Scientist: The target is the acetolactate synthase small subunit from Gammaproteobacteria: MLSGKIMLVKIQASGYGRDEVKRNTEIFRGQIIDVTPSLYTVQLAGTSDKLDAFLASIRDVAKIVEVARSGVVGLSRGDKIMR

The starting antibody Fv, with heavy (HC) and light (LC) chains each numbered sequentially, is: VH: EVQLVESGGGLVQPGGSLRLSCAASGFTFSYSYMNWVRQAPGKGLEWVGEIRNKADGGTTHYAESVKGRFTISRDDSKNSLYLQMNSLKTEDTAVYYCARARIFYLEGILIRRPLYPWGQGTTVTVSS VL: DIVMTQTPLSLSVTPGQPASISCKSSQSLRNHPRVTALNWVLQKPGQSPQRLIYEVSYRASGVPDRFSGSGSGTDFTLKISRVEAEDVGVYYCMQSFNLYTFGQGTKLEIK

Modelled complex:
Amino acid sequence: MLSGKIMLVKIQASGYGRDEVKRNTEIFRGQIIDVTPSLYTVQLAGTSDKLDAFLASIRDVAKIVEVARSGVVGLSRGDKIMR
Amino acid sequence: EVQLVESGGGLVQPGGSLRLSCAASGFTFSYSYMNWVRQAPGKGLEWVGEIRNKADGGTTHYAESVKGRFTISRDDSKNSLYLQMNSLKTEDTAVYYCARARIFYLEGILIRRPLYPWGQGTTVTVSS
Amino acid sequence: DIVMTQTPLSLSVTPGQPASISCKSSQSLRNHPRVTALNWVLQKPGQSPQRLIYEVSYRASGVPDRFSGSGSGTDFTLKISRVEAEDVGVYYCMQSFNLYTFGQGTKLEIK
């Protein structure tokens, strides 16, 4: 079973905190989908553990302003097709 | 702004004891691993030891050169890091820095970021 | 125990010329496919150490782009494309794979 969630998170950071958010987004293979002088909006897909680890990795250098997560989506592995 | 300020350095005789303090501000101290690093006069940087945050067990690790003689502790309610130095030797003469290590977990692997910030240092002189 | 070996231990460079510092570790510093725990630290005269580059090639905030880092598992290089007077100091490589270990340091001077 292949499964995951999508998270959008708006993050307020300055100086060193902005650098940390950008690098951790890259390391977790997320995407910065919106940028302002004080905010990054990050899109990240994966398991709940991955999403939670990302938030924990930036919490002490940046303010998490808004978080939205999808429900779980899934598909079977390989050639199996689910009806 | 993140800041660390060391204190407690001074002149002490070989075999003596000294307790260093490090006051932290501008970040969540209880999330951080904290480190001591020293620099002997005219020499390079030498890592002394680390204390983990409480969530990761609050355990300590030391360089072989100080193991058994030095003890690192922390008080999260006071945002403070301590270094108790016993059985001091002339080789322990150095500027002592405290430094913060941010950590995070990536796919279950502990990742340590570079030490930042560093304090201004406090000087310990061990001589007869 | 991870041993960090820097070369050269000192450099004397004419302003505007490039500089290059090598760092070798006794074991791989790659602790994840996307993370290699090799960092560079600068200590300017009379100052506390300051971060310069982390994870091989990422410049810390405020570090000019004339500084660059490169390398792989055990072999790493710090380059300064055009040395300026404010670059004087001692450069340390530092592993963060398991605790922290510093290289011996490279003293950079202006000639």

All structures and binding outcomes here are computed predictions, not measurements.

What does HC Y31R + LC E55I do to target engagement?

Colleague: Weaker engagement is predicted. HC Tyr31 rests against target Arg59 and Asp60, whereas arginine finds no steady partner. LC Glu55 forms a salt bridge with target Arg23, while the uncharged isoleucine only grazes target Ile27. Either replacement could be responsible, and the starting design remains the parent.

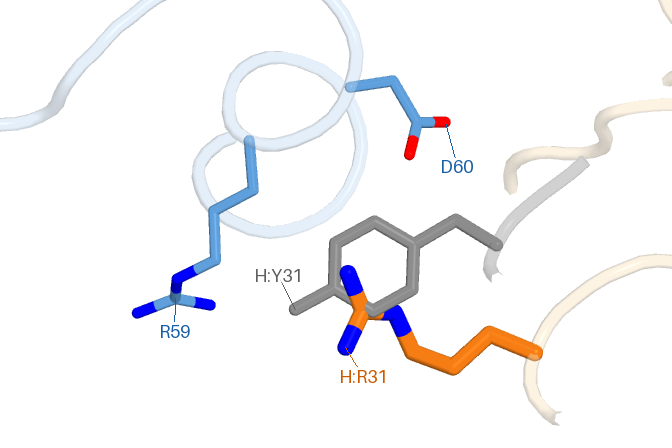
HC Y31R beside target Arg59 and Asp60, with the old side chain gray, the new one orange and target residues blue. Here and below, any dashes link polar atoms that lie close in one sampled model; some don't hold up in repeat predictions, and the text doesn't count them.

Scientist: Does LC R30L + S96N strengthen the binder's hold?

Colleague: Yes, predicted binding strengthens, and this mutant becomes the parent. Neither position steadily touches the target, before or after, so the effect is presumably indirect. HC Phe104 gains contact with target Asn24 and Ile27, and HC Arg102 with target Tyr16, although HC Tyr31 loses target Asp60 and HC Arg113 loses its hydrogen bond to target Asn24.

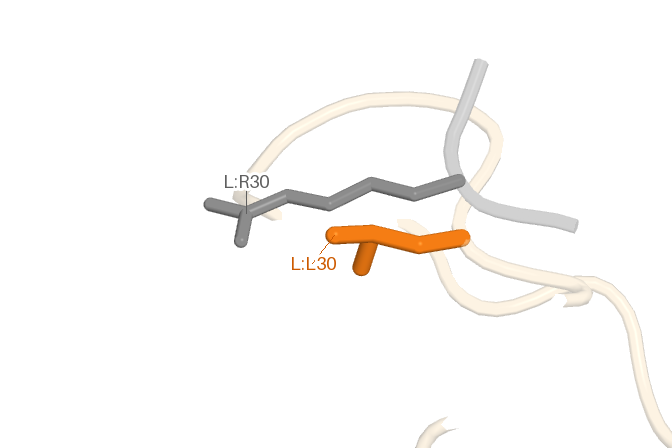
LC R30L, with no target residue near enough to draw.

Scientist: Does HC R102G improve binding, or is it a liability?

Colleague: It's a predicted liability. This CDR-H3 arginine forms salt bridges with target Glu20 and Asp60, hydrogen-bonds to the target's Ser57 backbone and lies against its Tyr16 and Val61. Glycine keeps none of that, which suggests this acidic patch needs a long, positive side chain.

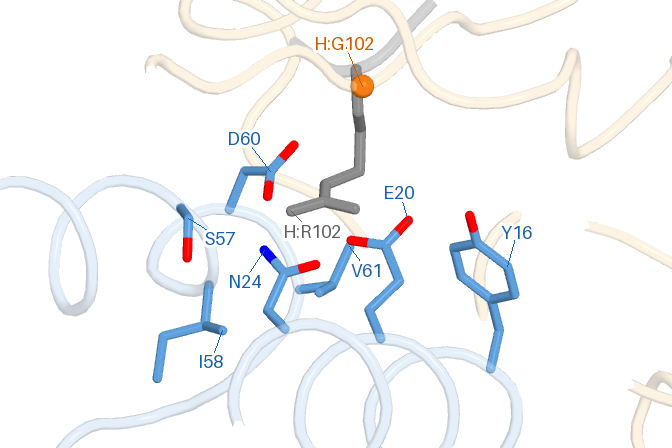
HC R102G amid target Tyr16, Glu20, Ser57, Asp60 and Val61.

Scientist: Is binding preserved in the LC A60P mutant?

Colleague: Preserved and improved, by prediction, so this becomes the parent. Both alanine and proline merely brush target Asp19, so contacts don't explain the gain. Proline restricts the backbone and may steady CDR-L2.

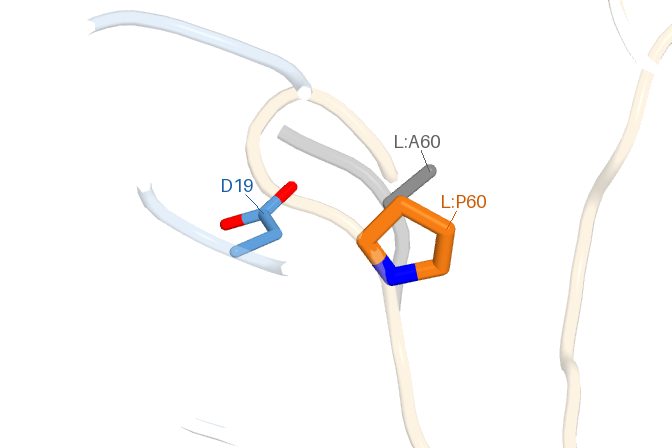
LC A60P near target Asp19.

Scientist: Would HC P114G + LC P60A bind more weakly than the parent, or more strongly?

Colleague: Probably neither; predicted binding is roughly equal, and the parent stays. HC position 114 has no steady target contact either way, and LC position 60 loses its faint touch on target Asp19. Elsewhere, LC Arg51 gains a salt bridge with target Glu20 while contacts around target Tyr16 rearrange. Such shifts might offset the loss of LC Pro60.

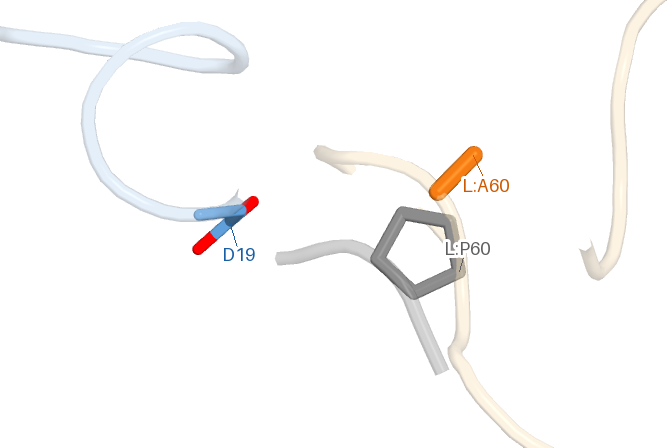
LC P60A near target Asp19.

Scientist: How does HC E107D + R113Y affect recognition of the target?

Colleague: Predicted recognition suffers badly. In the parent, HC Arg113 forms a salt bridge with target Glu20 and can hydrogen-bond to target Asn24, while HC Glu107 has no steady partner on the target. The mutant cannot be placed reliably, so its contacts are unknown. Losing the positive charge is a plausible cause, but the replacements aren't separated.

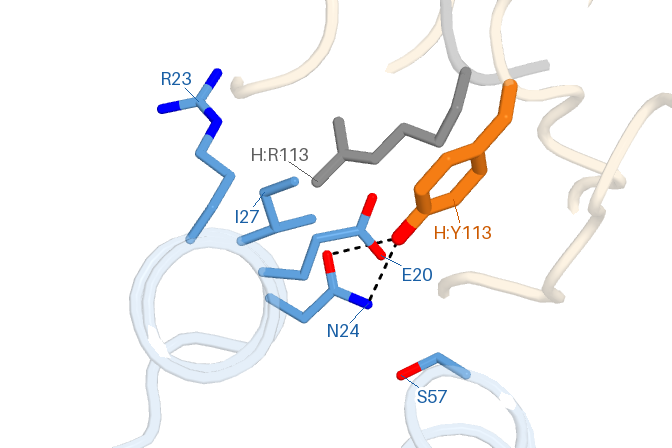
HC R113Y with target Glu20, Arg23 and Asn24.

Scientist: Predict the consequence of LC R34Y for engagement.

Colleague: Much weaker engagement is expected. LC Arg34 hydrogen-bonds to the backbone of target Ile27, despite sitting near the like-charged target Arg29. Tyrosine removes that repulsion and hydrogen-bonds to target Arg29, but gives up the bond to target Ile27, which may matter more. HC Tyr31 also loses contact with target Arg59.

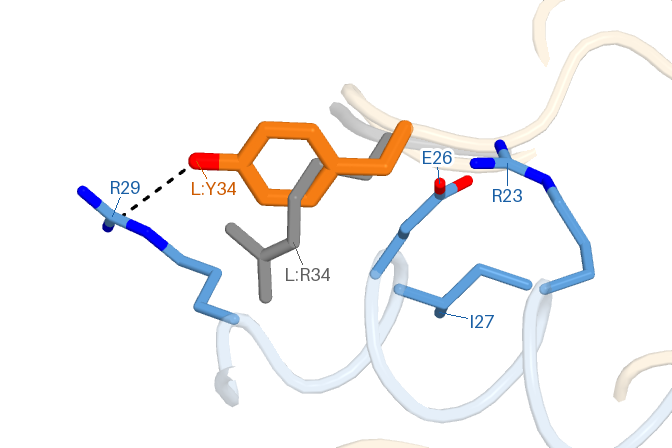
LC R34Y with target Arg23, Glu26, Ile27 and Arg29.

Scientist: Does HC R100F strengthen the hold on the target?

Colleague: No, modelled binding gets weaker. Arginine only skims target Tyr16, whereas phenylalanine settles against target Tyr16 and Val61. Meanwhile, the LC Ser61 backbone loses its hydrogen bond to target Asp19. The added hydrophobic contact apparently doesn't repay what is disturbed.

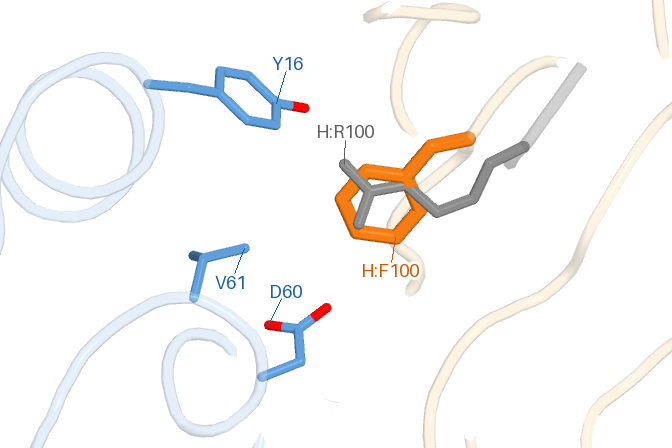
HC R100F with target Tyr16, Asp60 and Val61.

Scientist: Is HC Y31H + F104N an improvement or a liability?

Colleague: It's a severe liability in the prediction. HC Phe104 nestles among target Asn24, Ile27, Phe28 and Ser57, while asparagine offers only a hydrogen bond to target Asn24. HC His31 hydrogen-bonds to target Asp60 but lacks tyrosine's contact with target Arg59, and HC Arg102 loses its salt bridge to target Asp60. This mutant alone can't apportion the blame.

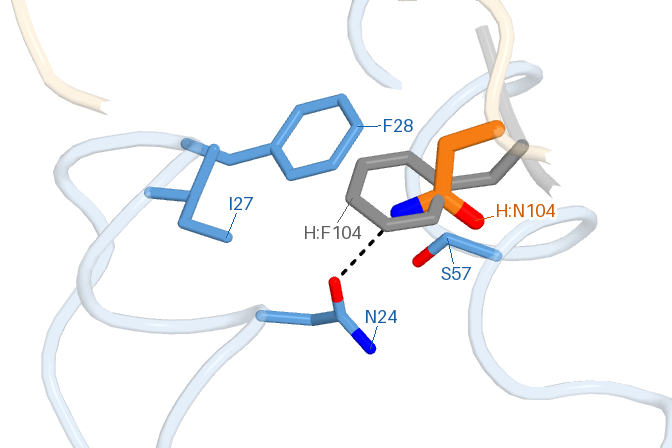
HC F104N with target Asn24, Ile27, Phe28 and Ser57.

Scientist: Is binding preserved with HC F104Q?

Colleague: No, predicted binding is greatly reduced. Glutamine also hydrogen-bonds to target Asn24 and abandons the ring's contacts with target Ile27, Phe28 and Ser57. This replacement stands alone, so it suggests that a polar bond cannot substitute for covering that largely hydrophobic patch.

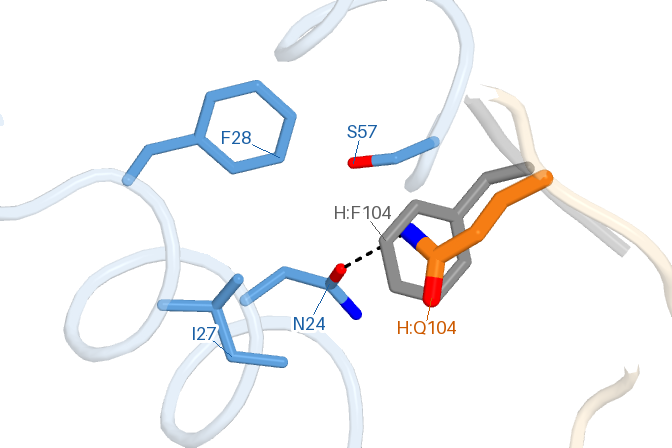
HC F104Q with target Asn24, Ile27, Phe28 and Ser57.

Scientist: Would LC Y58A bind more weakly or more strongly than the parent?

Colleague: More weakly, the prediction says. Tyrosine lies along target Arg23 and hydrogen-bonds to it, a pairing suited to arginine's flat, charged head. Alanine hardly reaches it. HC Arg102 and HC Tyr116 also lose contact with target Tyr16.

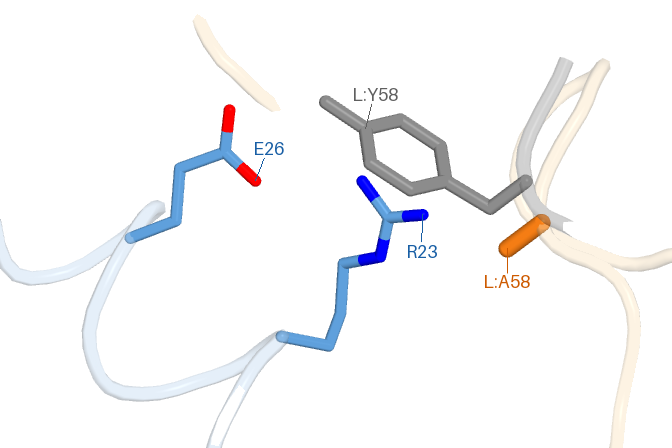
LC Y58A with target Arg23 and Glu26.

Scientist: Help me understand the effect of HC R113K on recognition.

Colleague: Computed recognition looks essentially the same, so the parent keeps arginine. Lysine retains the salt bridge to target Glu20 and the hydrogen bond to target Asn24. A flexible, positive side chain seems to be enough here.

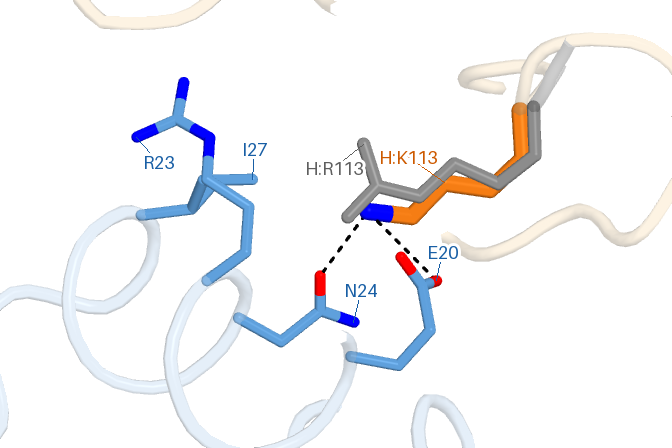
HC R113K with target Glu20, Arg23, Asn24 and Ile27.

Scientist: What do you predict for engagement with HC Y31N + LC P60A?

Colleague: Weaker engagement is expected. Where tyrosine leans on target Arg59 and Asp60, the smaller asparagine just brushes the latter. LC Ala60 grazes target Asp19 as proline does, but undoes an earlier favorable replacement, so either change could contribute.

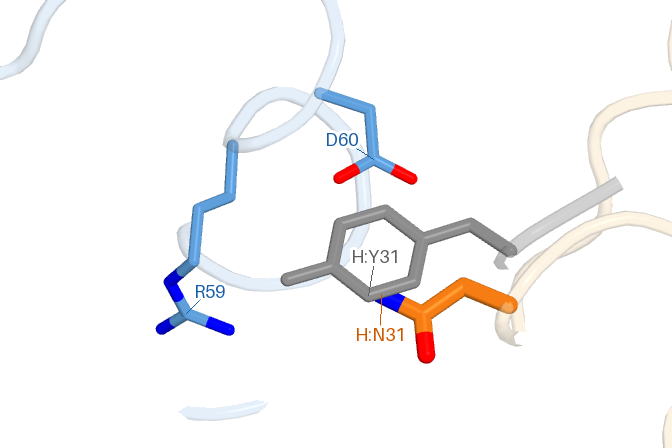
HC Y31N with target Arg59 and Asp60.

Scientist: Does LC R34F strengthen the binder's grip?

Colleague: No, predicted binding gets far weaker. Phenylalanine still touches target Arg29, and its backbone still hydrogen-bonds to target Arg23. As with tyrosine, though, the bond to the target's Ile27 backbone disappears, which points to arginine's value as a hydrogen-bond donor. HC Leu106 also loses contact with target Ile27.

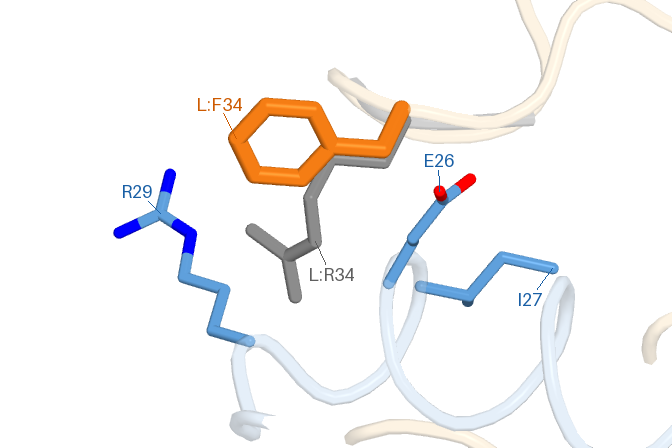
LC R34F with target Glu26, Ile27 and Arg29.

Scientist: Does LC V56A improve binding, or is it a liability?

Colleague: It improves predicted binding and is carried forward. Neither valine nor alanine makes steady target contact, so the contacts offer no explanation. A smaller side chain might help the neighboring CDR-L2 residues settle around target Arg23.

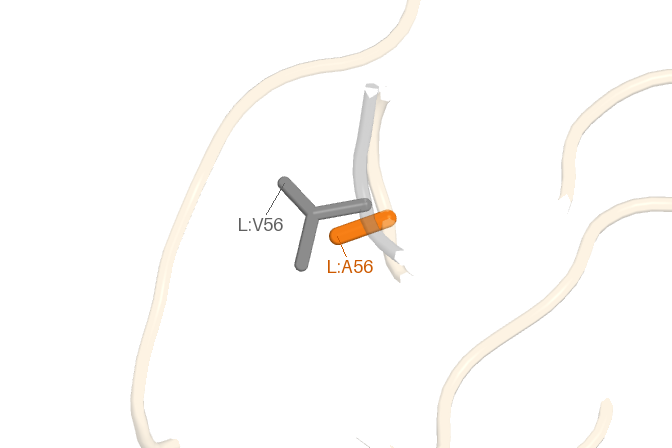
LC V56A, with no target residue near enough to draw.

Scientist: Which design is best overall?

Colleague: LC R30L + V56A + A60P + S96N, which has a confidently modelled interface and is predicted to bind far better than the start: VH: EVQLVESGGGLVQPGGSLRLSCAASGFTFSYSYMNWVRQAPGKGLEWVGEIRNKADGGTTHYAESVKGRFTISRDDSKNSLYLQMNSLKTEDTAVYYCARARIFYLEGILIRRPLYPWGQGTTVTVSS VL: DIVMTQTPLSLSVTPGQPASISCKSSQSLLNHPRVTALNWVLQKPGQSPQRLIYEASYRPSGVPDRFSGSGSGTDFTLKISRVEAEDVGVYYCMQNFNLYTFGQGTKLEIK

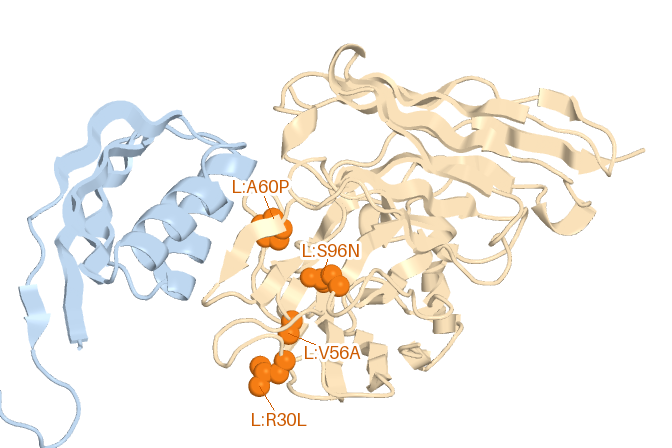
The whole final complex, with the target pale blue, the binder pale orange and side chains that differ from the start as orange spheres.

Scientist: So what does this target want from a binder?

Colleague: In CDR-H3, the predictions favor positive side chains facing the target's acids: HC Arg102 for target Glu20 and Asp60, and arginine or lysine at HC 113 for target Glu20. They favor hydrophobic cover for target Ile27 and Phe28, supplied by HC Phe104 alongside HC Leu106. They also favor LC Arg34 bonding to the target's Ile27 backbone and LC Tyr58 against target Arg23. HC Tyr31 and LC Glu55 look worth keeping, though that evidence comes only from paired replacements.

The predictions disfavor polar amides at HC 104, aromatic rings at LC 34, phenylalanine at HC 100, and trimming HC Arg102 or LC Tyr58. The predicted gains all come from light-chain loop positions with little or no target contact, with the main contact residues left in place.